# An antibody interface on 3-isopropylmalate dehydratase

The target was 3-isopropylmalate dehydratase from Flavobacteriaceae, an enzyme of leucine biosynthesis, represented by a sequence that may be a single domain.

Target sequence: MIQIKDKNGENVEVANLTQAIEQADYFRNFAHSDKLFEKFDRKRQAYWQDMYEKLVAISNLDVEQTKK

The site combined a strand near the target's N-terminus, helical surfaces bearing aromatic and basic side chains, and the connecting loops. The binder was an antibody Fv, numbered sequentially along each chain.

Starting design: VH: EVQLVESGGGLVQPGGSLRLSCAASGYTDKNHFLNWVRQAPGKGLEWVGWILMMGFIKTYAADFKRRFTFSLDTSKSTAYLQMNSLRAEDTAVYYCAKSGETDGEPVFAFSVWGQGTLVTVSS VL: DIQMTQSPSSLSASVGDRVTITCSASQDIDDVLNWYQQKPGKAPKVLIYFADILASGVPSRFSGSGSGTDFTLTISSLQPEDFATYYCQQGFNPPGTFGQGTKVEIK

In silico complex, binder last:
Amino acid sequence: MIQIKDKNGENVEVANLTQAIEQADYFRNFAHSDKLFEKFDRKRQAYWQDMYEKLVAISNLDVEQTKK
Amino acid sequence: EVQLVESGGGLVQPGGSLRLSCAASGYTDKNHFLNWVRQAPGKGLEWVGWILMMGFIKTYAADFKRRFTFSLDTSKSTAYLQMNSLRAEDTAVYYCAKSGETDGEPVFAFSVWGQGTLVTVSS
Amino acid sequence: DIQMTQSPSSLSASVGDRVTITCSASQDIDDVLNWYQQKPGKAPKVLIYFADILASGVPSRFSGSGSGTDFTLTISSLQPEDFATYYCQQGFNPPGTFGQGTKVEIK
């Protein structure tokens, strides 16, 4: 079980790194069609962008470990 | 239409354990969150934590992470709350509630609630 | 954690009165403030998203306003079915914390 800190400093548990990256990628690009949500969408995109970058960084460390 | 049904509440002695279920039906979007929110008798609402239905990502409010564990059975669209080392102050109605970033619903707003299941922790 | 403080804790009002409930956040939450109504023995029900967007099926006598740290729920003409407890909730950061609630009683 992987644990990371999110943008708010909360511990988040991740059971499946590949699926978590896919979910973070979906959310970081998601926006409502209704412009009333534009401000909220930008904040949620920033949250999931941060999550995405952290998850990808972990995935890259795994690749570096297996190259040797 | 998404429907949520909690079950598994009951009377348990202090120090005991109980597993609550939240069965989701009508919509199985893997991009929504199931939240547990509890309410002690005569008290307000207290968020326990959330789990992303298909992303295997979960978090807890700090006060609960030692004794409570979330799990998921995706084949049954059911989330579980395992509660251990129960104390009198855990007596509450436990709700599951949907939030999500799909279908135009705001994230961290609880748009669909179950009926609640009562947990009583008493000698 | 973001602390949410509601005022008043309870109130009594007559049918037809204008009722105002306030909610204050311990830090700036933009407009990510939701309002819920809870009747005795029932689960909460969302009334308002994002400070001022009425949820589907909610009567137009309910309205919300505010941004930053100070938010208001208004019932323009109180009806008998509006006696309930009302909660604000910030959705800005996890955990999505609730205010302590405001009980509205009909005289």

At the outset, heavy CDR-H2 lay along the target strand at Glu13, CDR-H1 met target Tyr26 and Phe27, and CDR-H3 and the light chain approached target Phe40, Lys43 and Arg44. Every structure and outcome here was computed, and none came from an assay. In each round, a script altered the running best and the variant was compared with it.

## The light chain near target Lys43

Round 1 made the change light F92Y, which left predicted binding about the same. Both rings rested against target Lys43 in this CDR-L3 position. The added hydroxyl found no new partner, and Phe92 stayed.

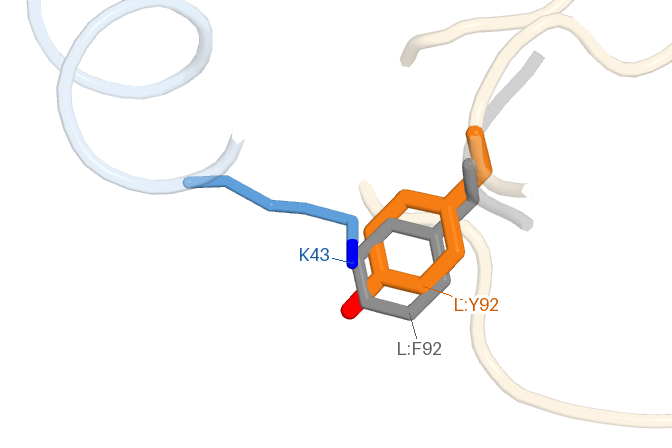
Light F92Y beside target Lys43, with the old side chain gray, the new one orange and target residues blue. Dashes in these pictures mark polar contacts in a single prediction; a bond that most other predictions lack is treated as absent in the text.

In round 2, light V32D performed on a par with the running best in silico. In CDR-L1, valine had touched target Phe40, whereas aspartate formed a salt bridge with target Lys43. The charge pair may have only repaid the lost nonpolar contact, and the change was not kept.

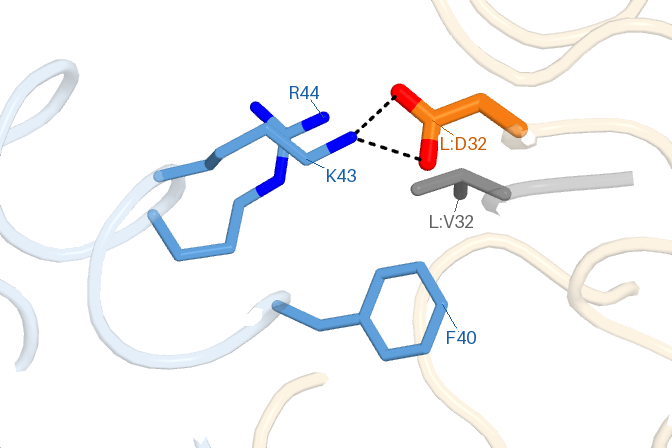
Light V32D with target Phe40, Lys43 and Arg44.

## The heavy-chain loops and the target helices

Round 3 introduced heavy F56Y, giving a better predicted binder that became the running best. This CDR-H2 residue kept its backbone hydrogen bond to target Ala15 and its contact with Gln19, and now also reached Asn16 and Ala20. Elsewhere, heavy Lys58 gained target Met1, while heavy Phe33 lost its packing with target Phe27 and Trp48. A ring with a polar tip plausibly suited these partly polar surroundings.

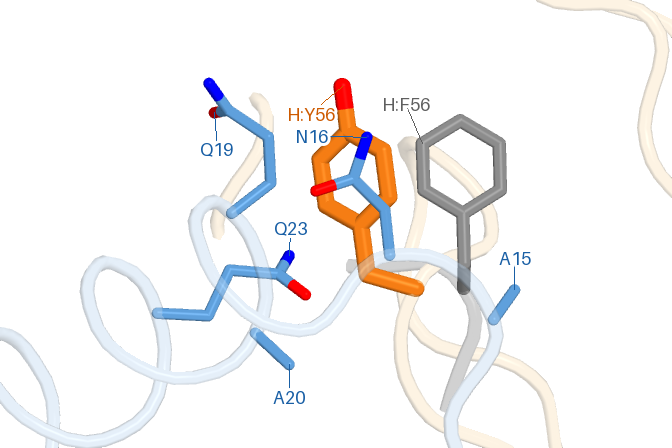
Heavy F56Y with target Ala15, Asn16, Gln19, Ala20 and Gln23.

Round 4 paired heavy F33L with heavy D103Y, and the variant underperformed by a wide margin in silico. Phe33, in CDR-H1, had only grazed target Trp48. Asp103, in CDR-H3, had touched target His32 and hydrogen-bonded to the backbone and side chain of Ser33. The variant could not be placed reliably, so its contacts were unknown. A bulky tyrosine might have disrupted those bonds, but either change could have been responsible, and both were dropped.

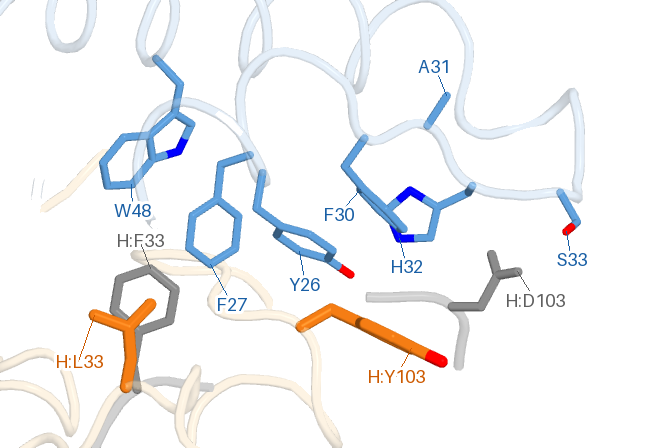
Heavy D103Y and F33L, laid onto the earlier design's pose, near target Phe27, His32, Ser33 and Trp48.

Heavy L52F, in round 5, produced a poorer predicted binder. Leucine in CDR-H2 had fitted against target Gln23 and Phe27, and with phenylalanine the binding arrangement became uncertain. A larger, rigid ring may not have fitted this space, and Leu52 was retained.

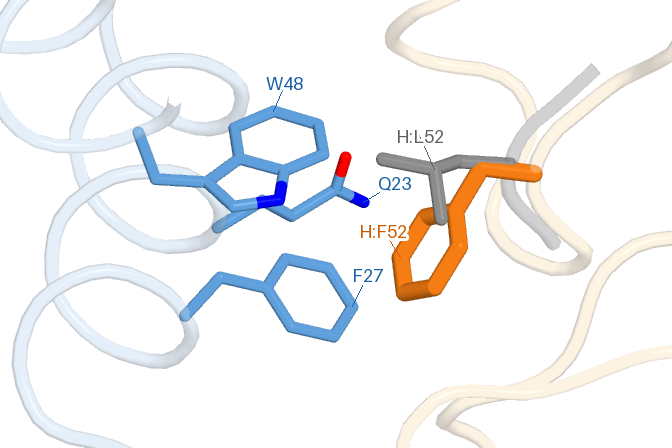
Heavy L52F with target Gln23, Phe27 and Trp48.

The change in round 6, heavy E101H, was expected to reduce affinity. The CDR-H3 glutamate had touched target Phe27, formed a salt bridge with Arg44 and hydrogen-bonded to Trp48. Histidine lay against Phe27 and Phe30 without either polar link. Heavy Phe33 regained target Trp48, but heavy Thr102 lost target Tyr26 and light Phe50 lost target Leu36. The imidazole may have unsettled nearby packing, so the lost charge was not necessarily the cause. Glu101 stayed.

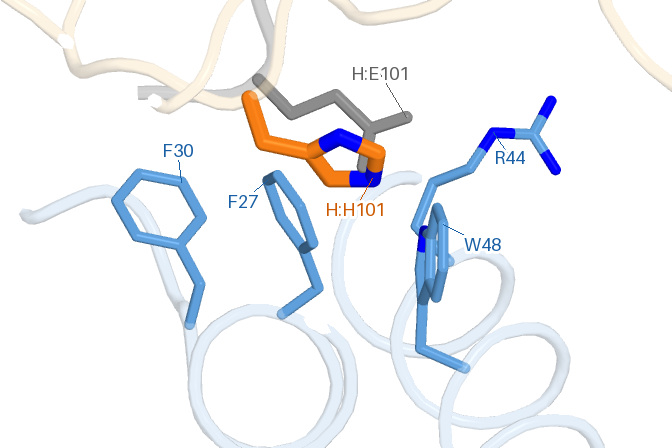
Heavy E101H with target Phe27, Phe30, Arg44 and Trp48.

## Around CDR-L3 and the target strand

Round 7 combined light D52S and light P94L, which together outperformed the running best in silico and were carried forward. Position 52, in CDR-L2, had no stable target contact before or after. In CDR-L3, Pro94 had merely brushed target Asn8 and Arg44, whereas leucine settled against Arg44, Tyr47 and Trp48. Light Gly91 gained a backbone hydrogen bond to target Arg44, and heavy Phe33 again packed with target Phe27 and Trp48. Heavy Lys58 lost target Met1, and heavy Glu101 lost its bond to Trp48. Leucine covering an aromatic patch was a plausible explanation, although neither change was tested alone.

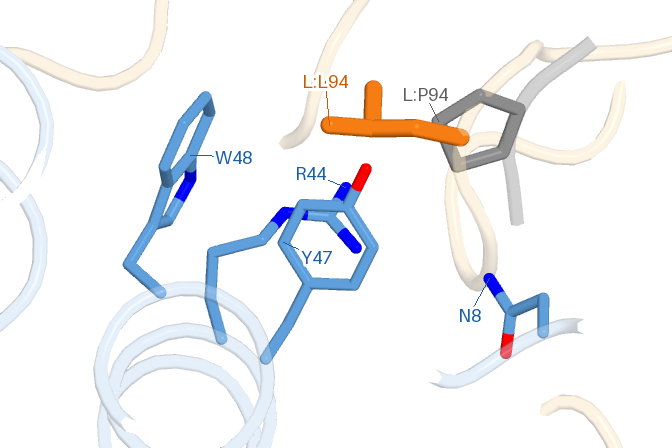
Light P94L with target Asn8, Arg44, Tyr47 and Trp48.

In round 8, heavy T59M was expected to enhance affinity greatly, and it entered the running best. The CDR-H2 threonine had hydrogen-bonded to the backbone of target Asn11 and touched Val12, while methionine lay against Glu10 instead. Heavy Lys30 gained a backbone hydrogen bond to target Gln23 as heavy Tyr56 lost touch with it, and heavy Glu101 gained target Phe27. A longer, flexible side chain may have let the loop sit more comfortably, but the contacts did not explain so large a gain.

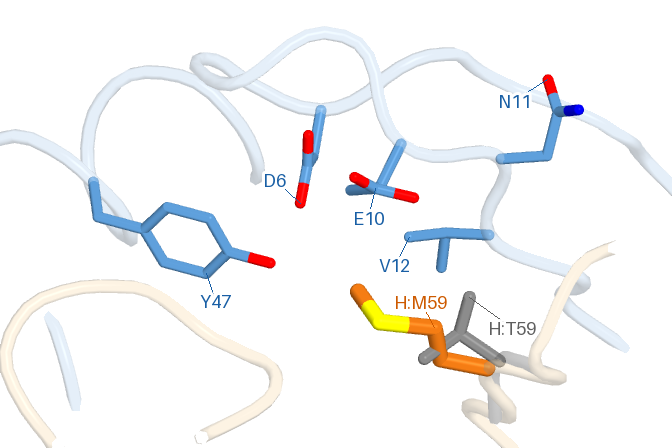
Heavy T59M with target Asp6, Glu10, Asn11, Val12 and Tyr47.

Round 9 brought heavy D103E together with light F92Y, with little difference in predicted affinity. Glutamate preserved the hydrogen bonds to target Ser33, suggesting that either acid could serve. Tyrosine kept the contact with target Lys43 and the backbone bond to Arg44, adding a backbone bond to Lys43. Heavy Pro106 gained target His32, while heavy Glu101 lost target Phe27. Neither change was adopted.

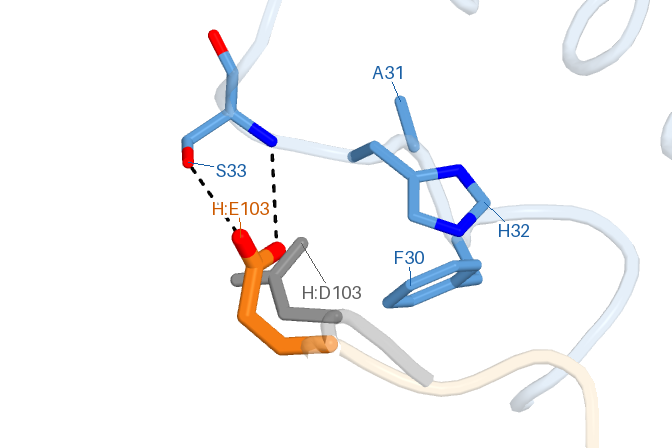
Heavy D103E with target Phe30, Ala31, His32 and Ser33.

With heavy K58F in round 10, the design was a better predicted binder and became the running best. This CDR-H2 position kept its backbone-to-backbone hydrogen bond with target Glu13, and the ring added packing against Met1, Glu13 and Ala15. Lysine had formed no salt bridge with Glu13, so replacing it probably gained buried surface at little cost.

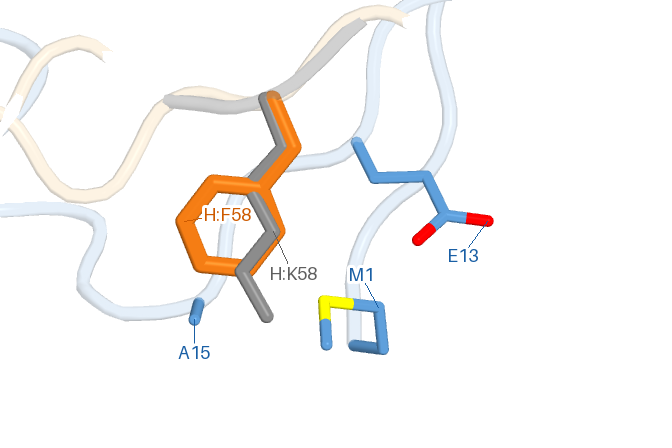
Heavy K58F with target Met1, Glu13 and Ala15.

Round 11 tried heavy M59T with light V32Q, yielding a much poorer predicted binder that was discarded. Threonine gave up target Glu10 and recovered its contacts with Asn11 and Val12, while glutamine touched target Phe40 as valine had. Heavy Phe58 lost target Ala15, and heavy Tyr60 lost target Glu13. Given round 8, removing methionine was the likelier cause, though a cost from glutamine could not be excluded.

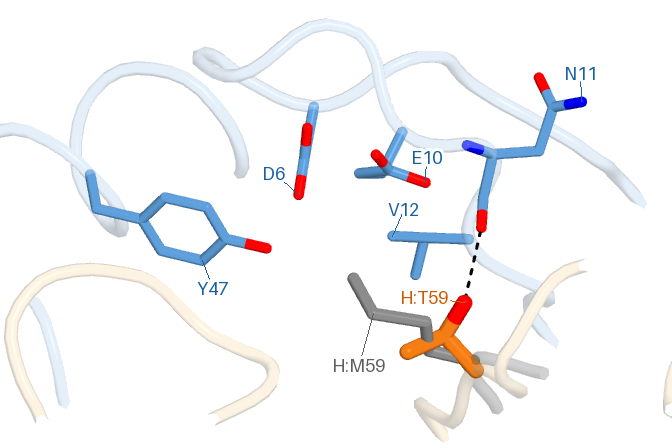
Heavy M59T with target Asp6, Glu10, Asn11, Val12 and Tyr47.

## CDR-H3, CDR-H2 and their neighbours

In round 12, heavy E101I and heavy T102Y roughly matched the running best in silico. Glu101 had touched target Phe40 and Arg44 and formed a salt bridge with the latter, while isoleucine had no lasting partner. Thr102 had made a backbone hydrogen bond to target His32, which tyrosine only skimmed. New contacts may have compensated, as heavy Trp50 met target Trp48 and heavy Tyr60 hydrogen-bonded to target Glu13. The pair was not kept.

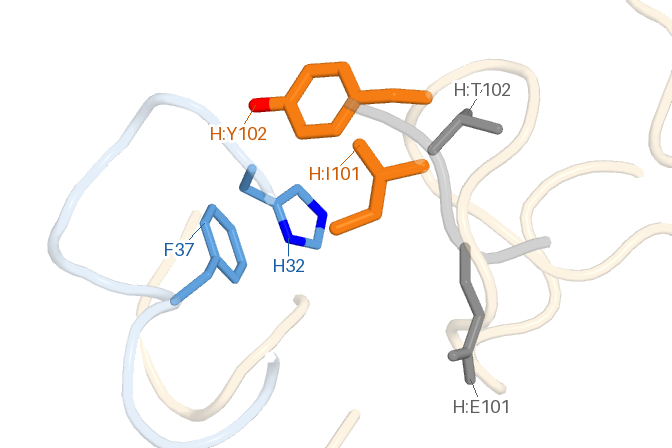
Heavy E101I and T102Y near target His32 and Phe37, with the old binder laid onto the new pose.

Round 13 joined heavy F58N to light F50M, a combination expected to reduce affinity sharply. Asparagine kept the backbone bond to target Glu13 but none of the ring's packing. In CDR-L2, methionine retained target Phe37 and lost Leu36. Heavy Asn31, Leu52 and Gly55 lost links to target Gln23, Trp48 and Ala20, respectively, although heavy Tyr56 and light Asn93 gained contacts. Removing aromatic surface from both chains probably loosened the fit, but the two effects could not be separated. Both phenylalanines stayed.

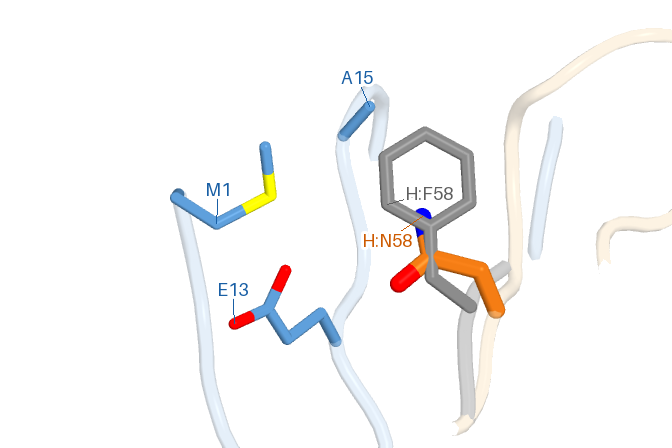
Heavy F58N with target Met1, Glu13 and Ala15.

Heavy V107I, in round 14, was about neutral for predicted binding. Both CDR-H3 side chains sat against target Phe37 and Phe40, while heavy Asn31 lost its hydrogen bond to target Gln23 in the variant. Valine apparently covered the patch well enough, and it remained.

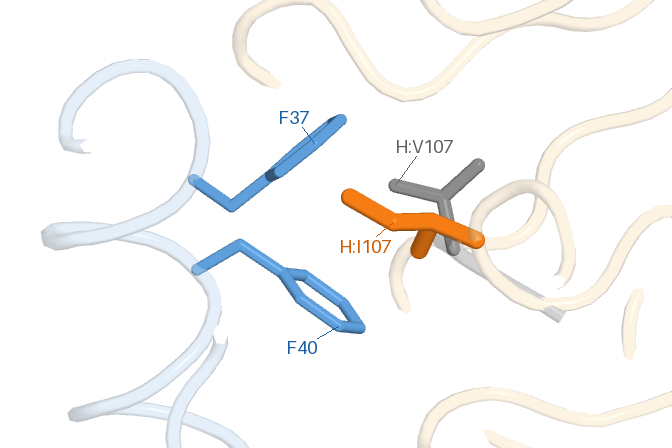
Heavy V107I with target Phe37 and Phe40.

Round 15 tested heavy E101I alone, and expected affinity hardly moved. Isoleucine exchanged the contacts with target Phe40 and Arg44, salt bridge included, for packing against Phe30. The salt bridge therefore seemed dispensable, and the result in round 6 more likely reflected histidine's own fit or the earlier design around it. Glu101 was retained.

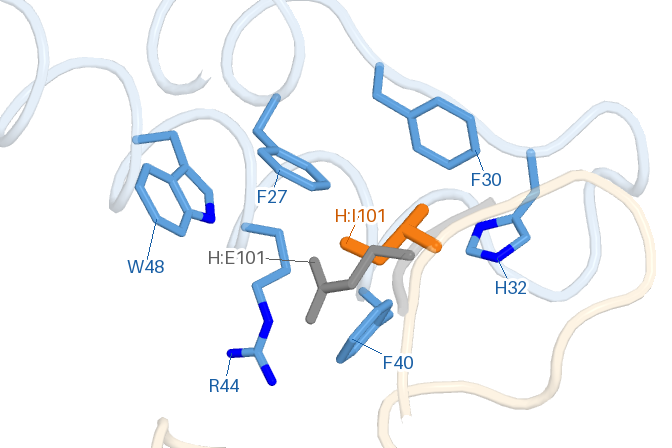
Heavy E101I with target Phe27, Phe30, His32, Phe40, Arg44 and Trp48.

In round 16, heavy G55V underperformed heavily in silico and was rejected. The CDR-H2 glycine had made a backbone-to-backbone hydrogen bond with target Ala20, which valine replaced with side-chain contacts to Gln19 and Gln23. Heavy Leu52 lost target Trp48, though heavy Asn31 gained a bond to target Tyr26. Glycine probably allowed a close approach or backbone shape that a branched residue could not.

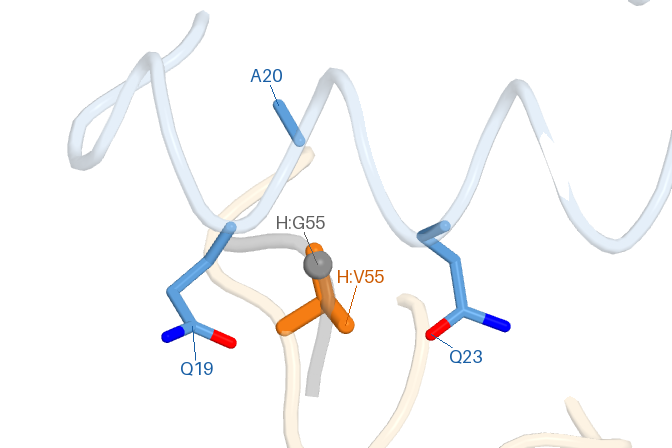
Heavy G55V with target Gln19, Ala20 and Gln23.

## What the target wants from a binder

The overall best was the round 10 design, carrying heavy F56Y, K58F and T59M with light D52S and P94L. It was a far better predicted binder than the start, with a confidently modelled interface.

Final design: VH: EVQLVESGGGLVQPGGSLRLSCAASGYTDKNHFLNWVRQAPGKGLEWVGWILMMGYIFMYAADFKRRFTFSLDTSKSTAYLQMNSLRAEDTAVYYCAKSGETDGEPVFAFSVWGQGTLVTVSS VL: DIQMTQSPSSLSASVGDRVTITCSASQDIDDVLNWYQQKPGKAPKVLIYFASILASGVPSRFSGSGSGTDFTLTISSLQPEDFATYYCQQGFNLPGTFGQGTKVEIK

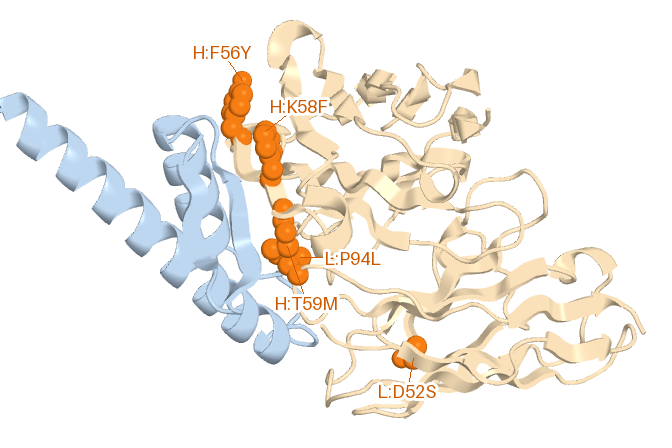
The final complex, with the target pale blue, the binder pale orange and side chains that differ from the start as orange spheres.

The predictions favored a heavy CDR-H2 that held backbone bonds to target Glu13, Ala15 and Ala20 and packed closely around them. That meant leucine at 52, glycine at 55, tyrosine at 56, phenylalanine at 58 and methionine at 59.

Along the helices, the favored design set nonpolar side chains against aromatic ones: heavy Phe33 at target Phe27 and Trp48, heavy Val107 and light Phe50 at target Phe37, and light Leu94 at target Tyr47. Either acid at heavy 103 bonded to target Ser33. Salt bridges from light 32 or heavy 101 offered no clear predicted advantage over nonpolar residues there.

The predictions argued against extra bulk at heavy 52 or 55 and histidine at heavy 101. Less directly, because the changes came in pairs, they also disfavored removing the rings at heavy 33, heavy 58 or light 50, and placing tyrosine at heavy 103.